# Side-chain changes in an antibody Fv against toxin Doc

The target is the bacterial toxin Doc.

Target sequence: MTEPIWINLRVIKAFHDRQINEHGGLPGLRDEGLLLSALSRPENSYHYSDPKPDVAELAAAYGFGLAKNHPFNDANKRTALIAMRLFLKLNGYDLAASPEDKYKTIIRVAASDISENELAQWIRKNLEEIKS

Starting Fv, each chain numbered sequentially: VH: EVQLVESGGGLVQPGRSLRLSCTASGFILSQEWMSWVRQAPGKGLEWVAEIRGKNNLGHTEYAESVKGRFTISRDDSKSIVYLQMNSLRTEDTALYYCTRERVSTADKPHIISLYMDVWGKGTTVTVSS VL: DIQMTQSPSSVSASVGDRVTITCRASQSKMLFVNWYQQKPGKAPKLLIYATSTLQSGVPSRFSGSGSGTDFTLTISSLQPEDFASYFCQQTNKVPLTFGGGTKVEME

The predicted pose of the binder on its target:
């Protein structure tokens, strides 16, 4: 697998601002260290794991990390969904699941009802290649 | 209509101070990331400073060449971004632009970057003895 | 710091010519590049963001491409209003950096 395109810190912060501006909630970071950890872990896993994780596992690491680490004061679940989708789109894929199904899935992640591996399987099951 | 209008430029001696203003209209300034970019006569573009939106707690960043001398700030109630320039040097002579940064939206599925979509006309700062 | 090396610094071209401008980033990590047009005495204007997406109102003769460290702006058939300076930009990491510019001038 070619090295994936990784989510940029500045971009995820800007997307979070947009979520708060459009949908409300408490602004700002609760803990920048937790954000950096959530964003760096997928890239580190790619470089240091054998066998290397697939695109679904990497997307799940983003979603799980943001939903569980709770780095922002608000909108962490929505930001986790955006991060998963952005990572997949950057790398030629998309999530082919309804908005409702995506939301229910990330709520269950935040509630510890599904594991990171289970999230990866759900992503893999709903993975779609982008034609253009 | 979205507009940015810079003011406060002028001729000053080295070591002096100057404050630039950027008046924003047509959007909610407090929600936006804003930057100053300068262009020396006959030269290219140099990013100077960035101030992020209220939701990023107004975080600021500076080019190394201006750190400790320049301060970017905002007054959201007046829709103005400021650049306080202290200890001015001749190499600070430039046309100073105010610009708005935007992030890609979901309607472009492979887009994930920031870009400067709105620019003012600039205000000229000349530092000479 | 990510340095953006733009070439050529100038190009002489005629109306109807295909013009290609290149921009190389100093780091090998994947990034996206923006392109700006600046006419004499005017502010820069966004042409392309995220490497290849045309800003609203930009003619389709402009295109952007590239990946990794190498990026291009192409004008497929130069028009009289396209004589200007062009700048690439990265916003992936602070400090935000522009290429040195390319002046496209009439032959």
């Amino acid at each position: 697998m070619t090295e994936p395109i990784w989510i940029n810190l500045r971009v995820i912060k800007a997307f979070h601002d947009r979520q708060i501006n459009e949908h409300g909630g408490l602004p700002g970071l609760r803990d920048e260290g937790l954000l950096l950890s959530a964003l760096s872990r997928p890239e580190n896993s790619y470089h240091y794991s054998d066998p290397k994780p697939d695109v679904a596992e990497l997307a799940a690491a983003y979603g799980f990390g943001l939903a569980k680490n709770h780095p922002f004061n608000d909108a962490n679940k929505r930001t986790a969904l955006i991060a998963m989708r952005l990572f997949l789109k950057l790398n030629g894929y998309d999530l082919a699941a309804s908005p409702e199904d995506k939301y229910k899935t990330i709520i269950r992640v935040a509630a510890s009802d599904i594991s990171e591996n289970e999230l990866a399987q759900w992503i893999r099951k709903n993975l779609e290649e982008i034609k253009s | 209509e979205v507009q940015l209008v810079e003011s406060g430029g002028g001729l000053v001696q080295p070591g002096r101070s100057l404050r630039l203003s950027c008046t924003a209209s047509g959007f909610i300034l407090s929600q936006e990331w804003m930057s100053w970019v300068r262009q020396a006569p006959g030269k290219g573009l140099e990013w100077v400073a960035e101030i992020r939106g209220k939701n990023n707690l107004g975080h600021t960043e500076y080019a190394e060449s201006v750190k400790g001398r320049f301060t970017i700030s905002r007054d959201d109630s007046k829709s103005i971004v400021y650049l306080q320039m202290n200890s001015l040097r001749t190499e600070d002579t430039a046309l100073y632009y105010c610009t708005r940064e935007r992030v890609s939206t979901a309607d472009k599925p492979h887009i994930i970057s920031l870009y400067m979509d709105v620019w003012g006309k600039g205000t000229t700062v000349t530092v000479s003895s | 710091d990510i340095q953006m090396t733009q070439s050529p610094s100038s190009v002489s071209a005629s109306v109807g010519d295909r013009v290609t401008i290149t921009c190389r980033a100093s780091q090998s990590k994947m990034l996206f590049v923006n392109w700006y047009q600046q006419k004499p005495g005017k502010a820069p204007k966004l042409l392309i963001y995220a490497t290849s997406t045309l800003q609203s109102g930009v003619p389709s003769r402009f295109s952007g491409s590239g990946s990794g460290t190498d990026f291009t702006l192409t004008i497929s058939s130069l028009q009289p209003e396209d004589f200007a300076s062009y700048f690439c930009q990265q916003t992936n990491k602070v400090p935000l950096t522009f290429g040195g510019g390319t002046k496209v001038e009439m032959e």

Every structure and outcome here is a computed prediction, and no binding has been measured.

## VH Val103→Ile

VH Val103, in CDR-H3, rests against Doc's helical residues Ala14 and Phe15. Changing it to isoleucine is expected to hurt badly. The mutant cannot be placed reliably on Doc, so we can only infer that the site has little room for an extra carbon.

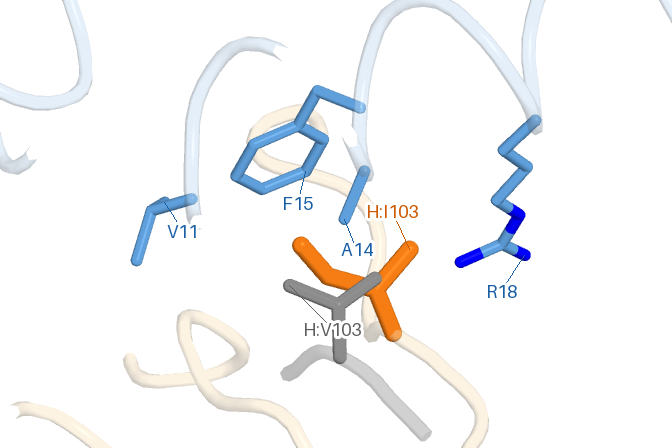
VH Val103→Ile, with the old side chain gray, the new one orange, and Doc's Val11, Ala14, Phe15 and Arg18 blue. Only one of the repeated predictions is pictured each time, with dashes for its possible hydrogen bonds; a bond that most other predictions lack is treated as absent in the text.

## VH Trp33→Ser

In CDR-H1, VH Trp33 lies across Doc's Lys13 and Ala14 and hydrogen-bonds to Asp17. We expect serine to hurt severely. No trustworthy pose emerges, but so short a side chain probably cannot cover this helix face as the indole does.

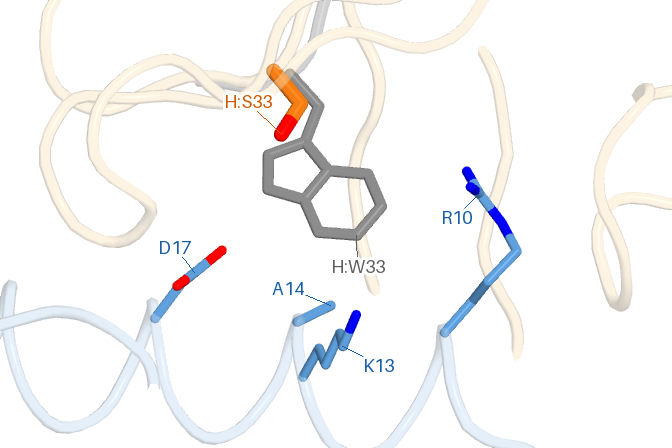
VH Trp33→Ser beside Doc's Arg10, Lys13, Ala14 and Asp17.

## VH Gln31→Asn

VH Gln31, also in CDR-H1, leans on Doc's Asn21 and hydrogen-bonds to it through the backbone. Shortening it to asparagine is expected to hurt. The placement becomes uncertain; perhaps losing a methylene weakens the packing against Asn21.

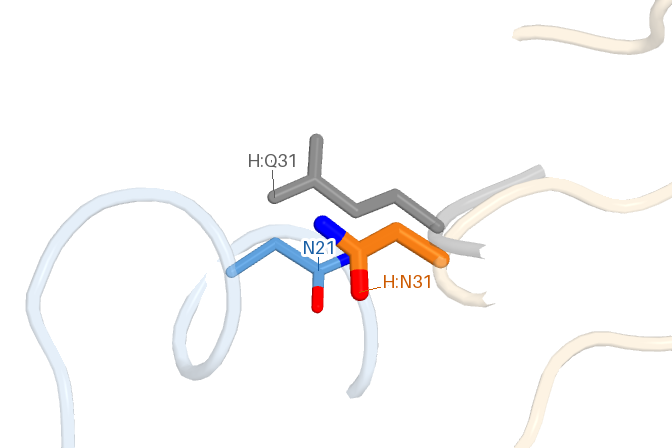
VH Gln31→Asn next to Doc's Asn21.

## VL Phe32→Tyr and VL Leu96→Lys

VL Phe32 in CDR-L1 contacts Doc's Leu90, while VL Leu96 in CDR-L3 grazes its Arg10. Together, tyrosine and lysine are expected to make little difference. The Fv sits differently, and neither new residue keeps a steady contact, which leaves the unchanged outcome unexplained.

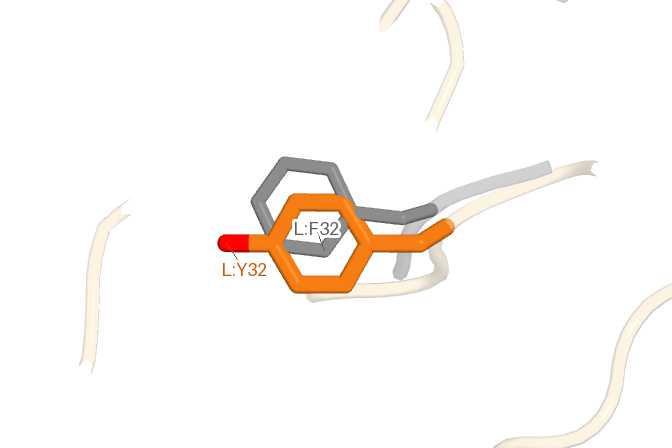
VL Phe32→Tyr, with the old binder laid onto the new pose and no Doc residue near enough to draw.

## VH Ala106→Asp

VH Ala106 in CDR-H3 has no consistent partner on Doc. Aspartate is expected neither to help nor to hurt, so the starting design stands. The acid only brushes Doc's Lys89, probably too lightly for the opposite charges to matter, and VH Leu114 gains contact with Doc's Ala14.

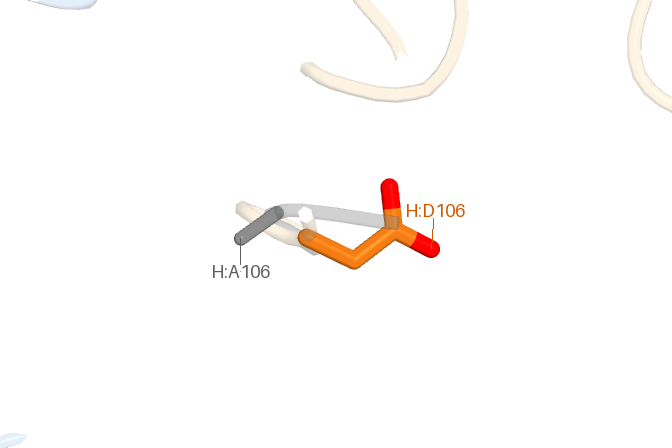
VH Ala106→Asp, with no Doc residue close enough to show.

## VH Asn55→Ala

VH Asn55 in CDR-H2 touches Doc's Asp17, Ile20 and Pro27. It hydrogen-bonds to Asn21 and the Asp17 backbone, and pairs backbone to backbone with Gly28. Alanine is expected to help greatly, and this mutant becomes the best design so far.

Ala55 keeps the Gly28 bond and the packing on Asp17 and Ile20. VH Leu57 now settles onto Doc's Pro27 and Gly28, and VH Trp33 onto Asp17. VH Asn56 loses its bond to Asp17, but VH Arg102 no longer sits near the like charge of Doc's Arg18. A small residue probably lets the loop seat more snugly, outweighing the lost hydrogen bonds.

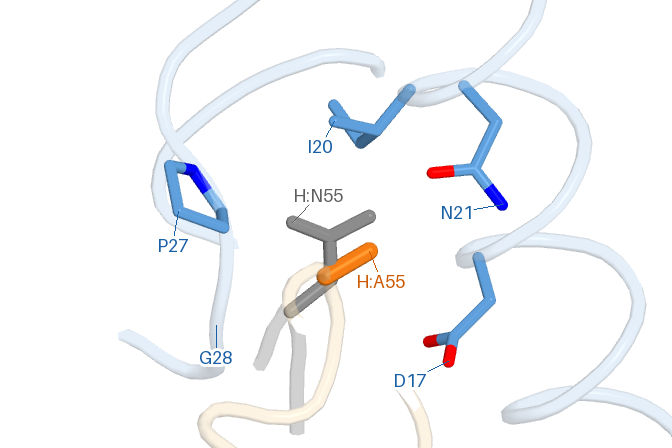
VH Asn55→Ala among Doc's Asp17, Ile20, Asn21, Pro27 and Gly28.

## VH Trp33→Tyr and VH Val103→Trp

VH Trp33 now covers Doc's Lys13, Ala14 and Asp17, and VH Val103 meets Ala14 and Phe15. Tyrosine at 33 with tryptophan at 103 is expected to hurt a great deal. Tyr33 keeps the Asp17 packing and hydrogen bond but gives up Lys13 and Ala14, while Trp103 extends to Doc's Arg18. VH His110 also leaves Doc's Ile130. Lost coverage, crowding or both could be responsible.

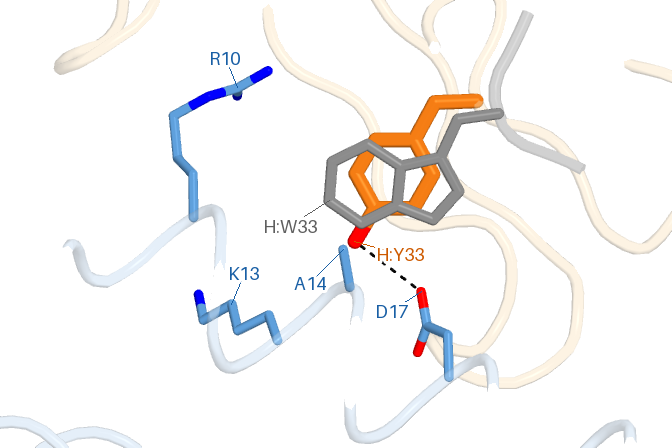
VH Trp33→Tyr facing Doc's Arg10, Lys13, Ala14 and Asp17.

## VH Gln31→His and VH Ile111→Leu

VH Gln31 sits on Doc's Asn21, whereas VH Ile111 in CDR-H3 makes no lasting contact. Histidine and leucine together are expected to help, and both are carried forward. His31 keeps the same packing and backbone bond, Leu111 stays clear of Doc, and VH Thr105 and His110 lose packing on Doc's Arg18 and Ile130, respectively. These contacts do not explain the gain, and neither change can be credited alone.

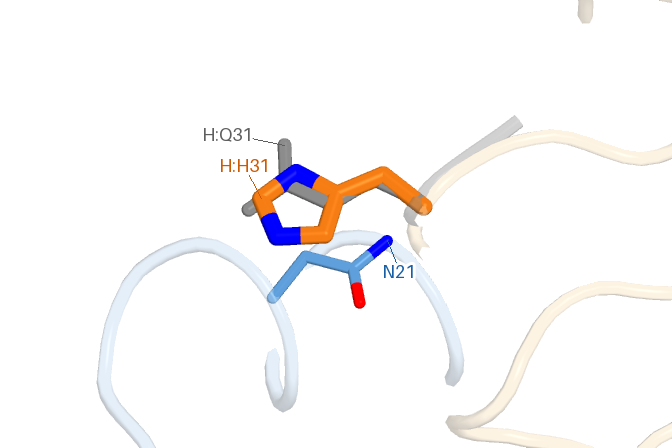
VH Gln31→His against Doc's Asn21.

## VH His110→Ala

VH His110 in CDR-H3 skims Doc's Lys89 and Leu90. Trimming it to alanine leaves predicted binding about the same, so histidine stays. Ala110 has no steady contact, and VL Met30 comes off Doc's Glu3, suggesting that neither the ring nor that packing contributes much.

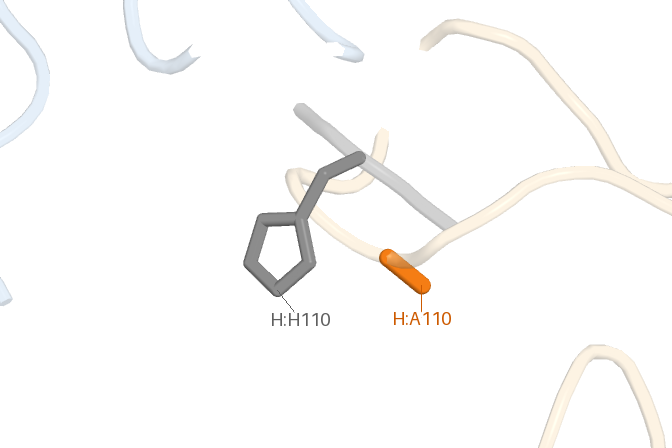
VH His110→Ala, with the old binder laid onto the new pose and no Doc residue in drawing range.

## VH Ala55→His and VH Val103→Met

VH Ala55 nestles against Doc's Asp17 and Ile20, and VH Val103 against Ala14 and Phe15. Enlarging them to histidine and methionine is expected to hurt badly. His55 trades Ile20 for Pro27, Met103 adds Doc's Val11 and Arg18, and VH Leu57 lifts off Pro27 and Gly28. Bulk at either site may disturb the fit, despite the added contacts.

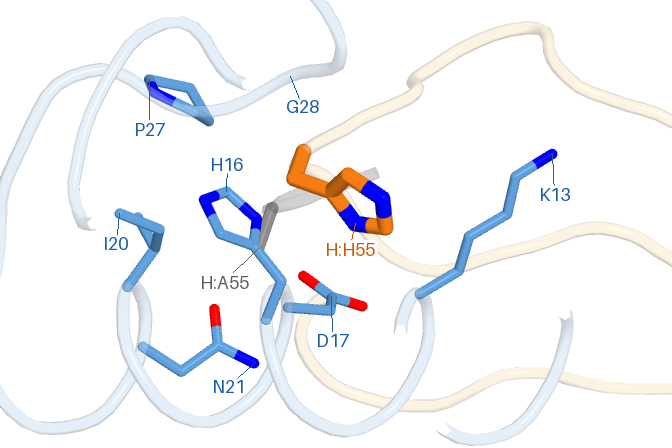
VH Ala55→His amid Doc residues including Asp17, Ile20, Asn21, Pro27 and Gly28.

## VH Thr105→Asp

VH Thr105 in CDR-H3 makes glancing contact with Doc's Phe15 and Arg18. Aspartate is expected to help, and it joins the best design so far. It only grazes Arg18, without a salt bridge, so longer-range attraction to that positive charge is a plausible but tentative reason.

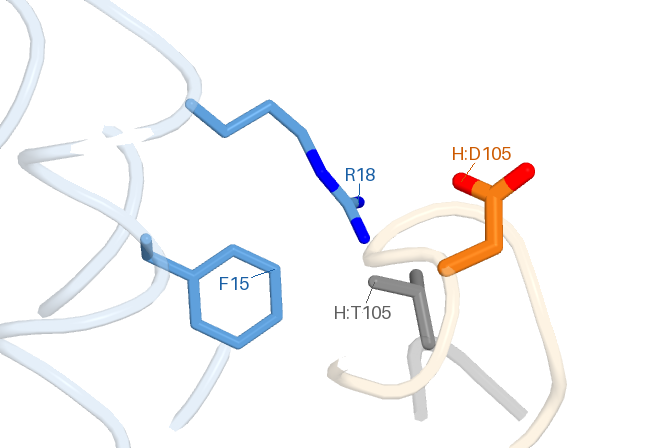
VH Thr105→Asp near Doc's Phe15 and Arg18.

## VL Val94→Asp

VL Val94 in CDR-L3 lies against Doc's Arg10. We expect no real change from aspartate, and valine is retained. Asp94 forms a salt bridge with Arg10, and VH Leu114 picks up Doc's Ala14. Since VH Glu50 and Glu101 already pair with that arginine, another acid may only repay the cost of lost packing and shed water.

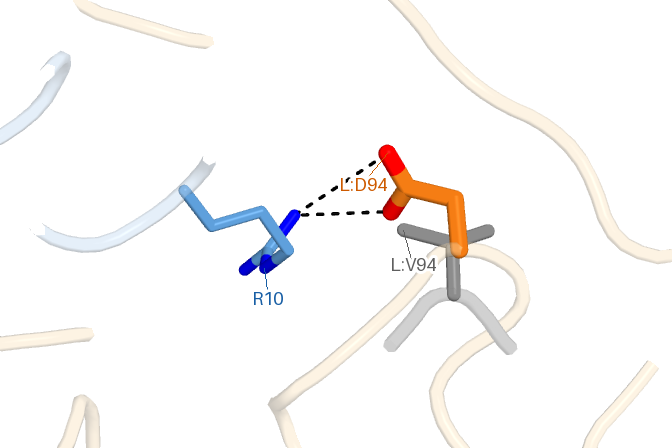
VL Val94→Asp beside Doc's Arg10.

## VH His31→Leu

VH His31 holds Doc's Asn21 by packing and a backbone hydrogen bond. Putting leucine here is expected to hurt. Both contacts survive, although VH Asp107 loses its backbone bond to Doc's Lys89. The local contacts give no clear reason; a polar ring may suit Asn21's amide better than a hydrocarbon does.

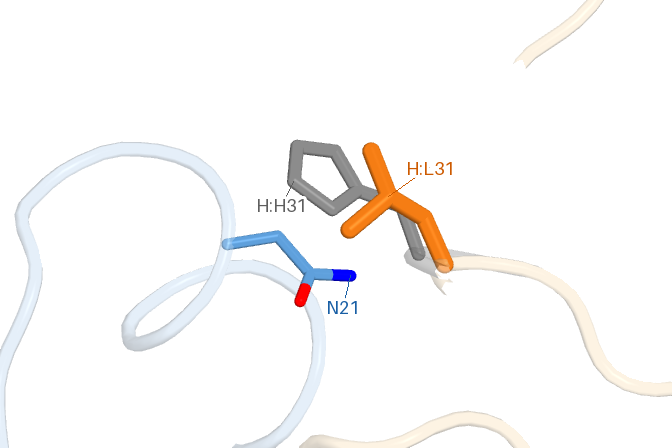
VH His31→Leu alongside Doc's Asn21.

## VH Ala55→His

VH Ala55 touches Doc's Asp17 and Ile20 and bonds to the Gly28 backbone. Histidine on its own is expected to hurt severely. It gains Pro27 and a hydrogen bond to Asn21 but loses Asp17 and the Gly28 bond. VH Leu57 and Trp33 also surrender the packing they gained with alanine. As with asparagine, a larger side chain seems to make contacts at its neighbours' expense.

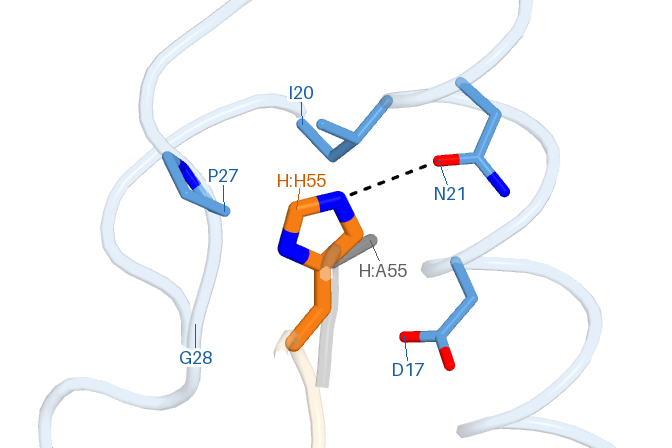
VH Ala55→His with Doc's Asp17, Ile20, Asn21, Pro27 and Gly28.

## VH Glu50→Phe

VH Glu50 in CDR-H2 forms a salt bridge with Doc's Arg10. The change to phenylalanine is expected to hurt greatly. There is no dependable pose to inspect, but the likely trouble is a bulky, uncharged ring where the arginine had a countercharge.

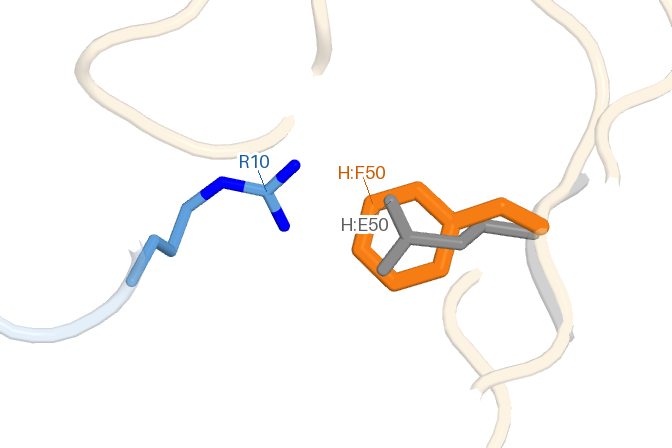
VH Glu50→Phe near Doc's Arg10, with the mutant laid onto the earlier design's pose.

## VH His31→Thr and VL Asn92→His

VH His31 packs against Doc's Asn21 and bonds to it through the backbone; the backbone of VL Asn92, in CDR-L3, bonds to Doc's Asn8. Threonine and histidine together are expected to hurt. His92 adds packing and another hydrogen bond to Asn8, while Thr31 keeps its packing but loses the Asn21 bond. That loss may dominate, though neither change is tested alone.

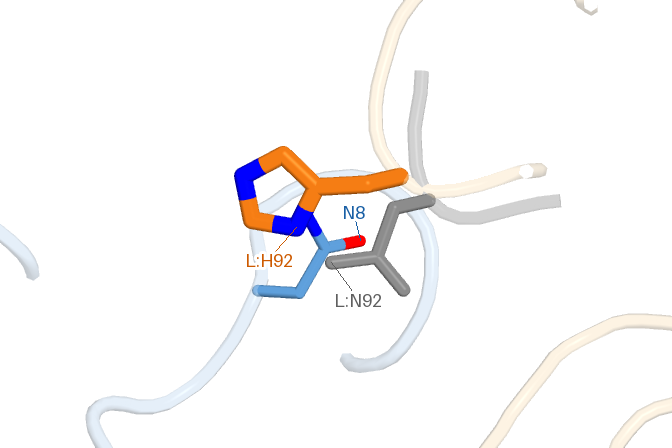
VL Asn92→His next to Doc's Asn8.

## VH Asn56→Ser and VH Ala106→Leu

VH Asn56 in CDR-H2 just reaches Doc's Lys13 and Asp17. VH Ala106 by now rests on Doc's Phe15, its backbone bonded to Lys89. Serine with leucine is expected to help, and both are kept.

Ser56 hydrogen-bonds to Asp17, and Leu106 keeps alanine's contacts while reaching Doc's Ile82 and Leu86. VH Asp107 loses its backbone bond to Lys89. The gain could come from the new polar contact, the fuller hydrophobic cover or both.

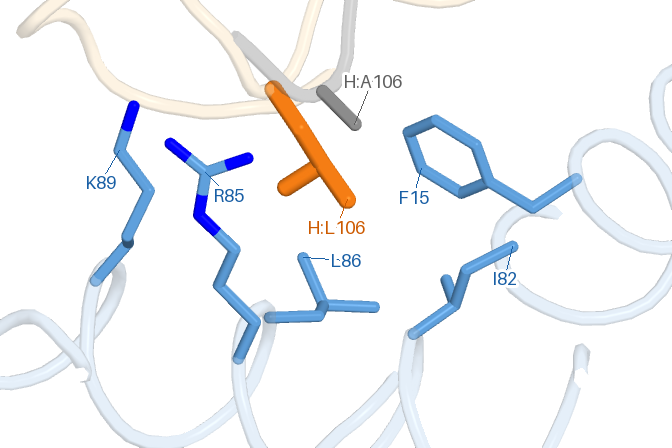
VH Ala106→Leu among Doc's Phe15, Ile82, Arg85, Leu86 and Lys89.

## The changes together

The best design overall carries Gln31→His, Asn55→Ala, Asn56→Ser, Thr105→Asp, Ala106→Leu and Ile111→Leu, all in VH. Its interface is confidently modelled, and it is predicted to bind far better than the start.

Its sequence: VH: EVQLVESGGGLVQPGRSLRLSCTASGFILSHEWMSWVRQAPGKGLEWVAEIRGKASLGHTEYAESVKGRFTISRDDSKSIVYLQMNSLRTEDTALYYCTRERVSDLDKPHLISLYMDVWGKGTTVTVSS VL: DIQMTQSPSSVSASVGDRVTITCRASQSKMLFVNWYQQKPGKAPKLLIYATSTLQSGVPSRFSGSGSGTDFTLTISSLQPEDFASYFCQQTNKVPLTFGGGTKVEME

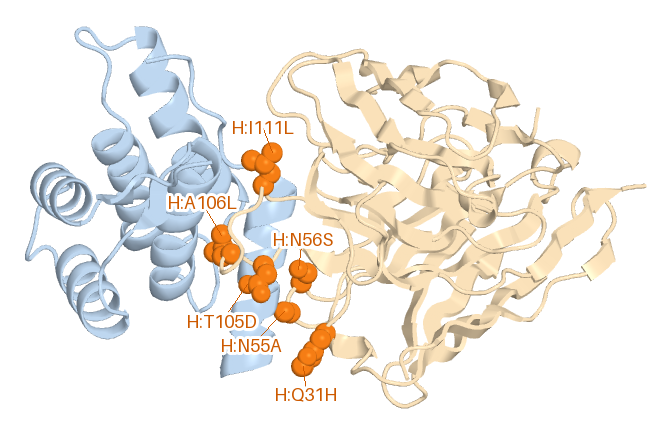
The whole complex, with Doc pale blue, the Fv pale orange and the side chains that differ from the start as orange spheres.

## What Doc wants from a binder

The predictions favor a close fit along Doc's helix from Arg10 to Asn21. Arg10 takes the acids VH Glu50 and Glu101, with no evident benefit from another at VL 94. Further along, they favor the broad indole of VH Trp33, the compact VH Val103, and histidine over leucine at VH 31. The clearest gain is alanine at VH 55, which appears to let VH Leu57 lie on Doc's Pro27 and Gly28.

An acid at VH 105, near Doc's Arg18, is also favored. VH Leu106 and Ile112 cover Doc's hydrophobic patch around Phe15 and Leu86, and VH Ser56 bonds to Asp17, though Leu106 and Ser56 are supported only as a pair.

The predictions argue against enlarging VH 55 or 103, shrinking VH Trp33, or replacing VH Glu50 with an aromatic ring. They also caution against adding a hydrogen bond at the expense of the packing around it.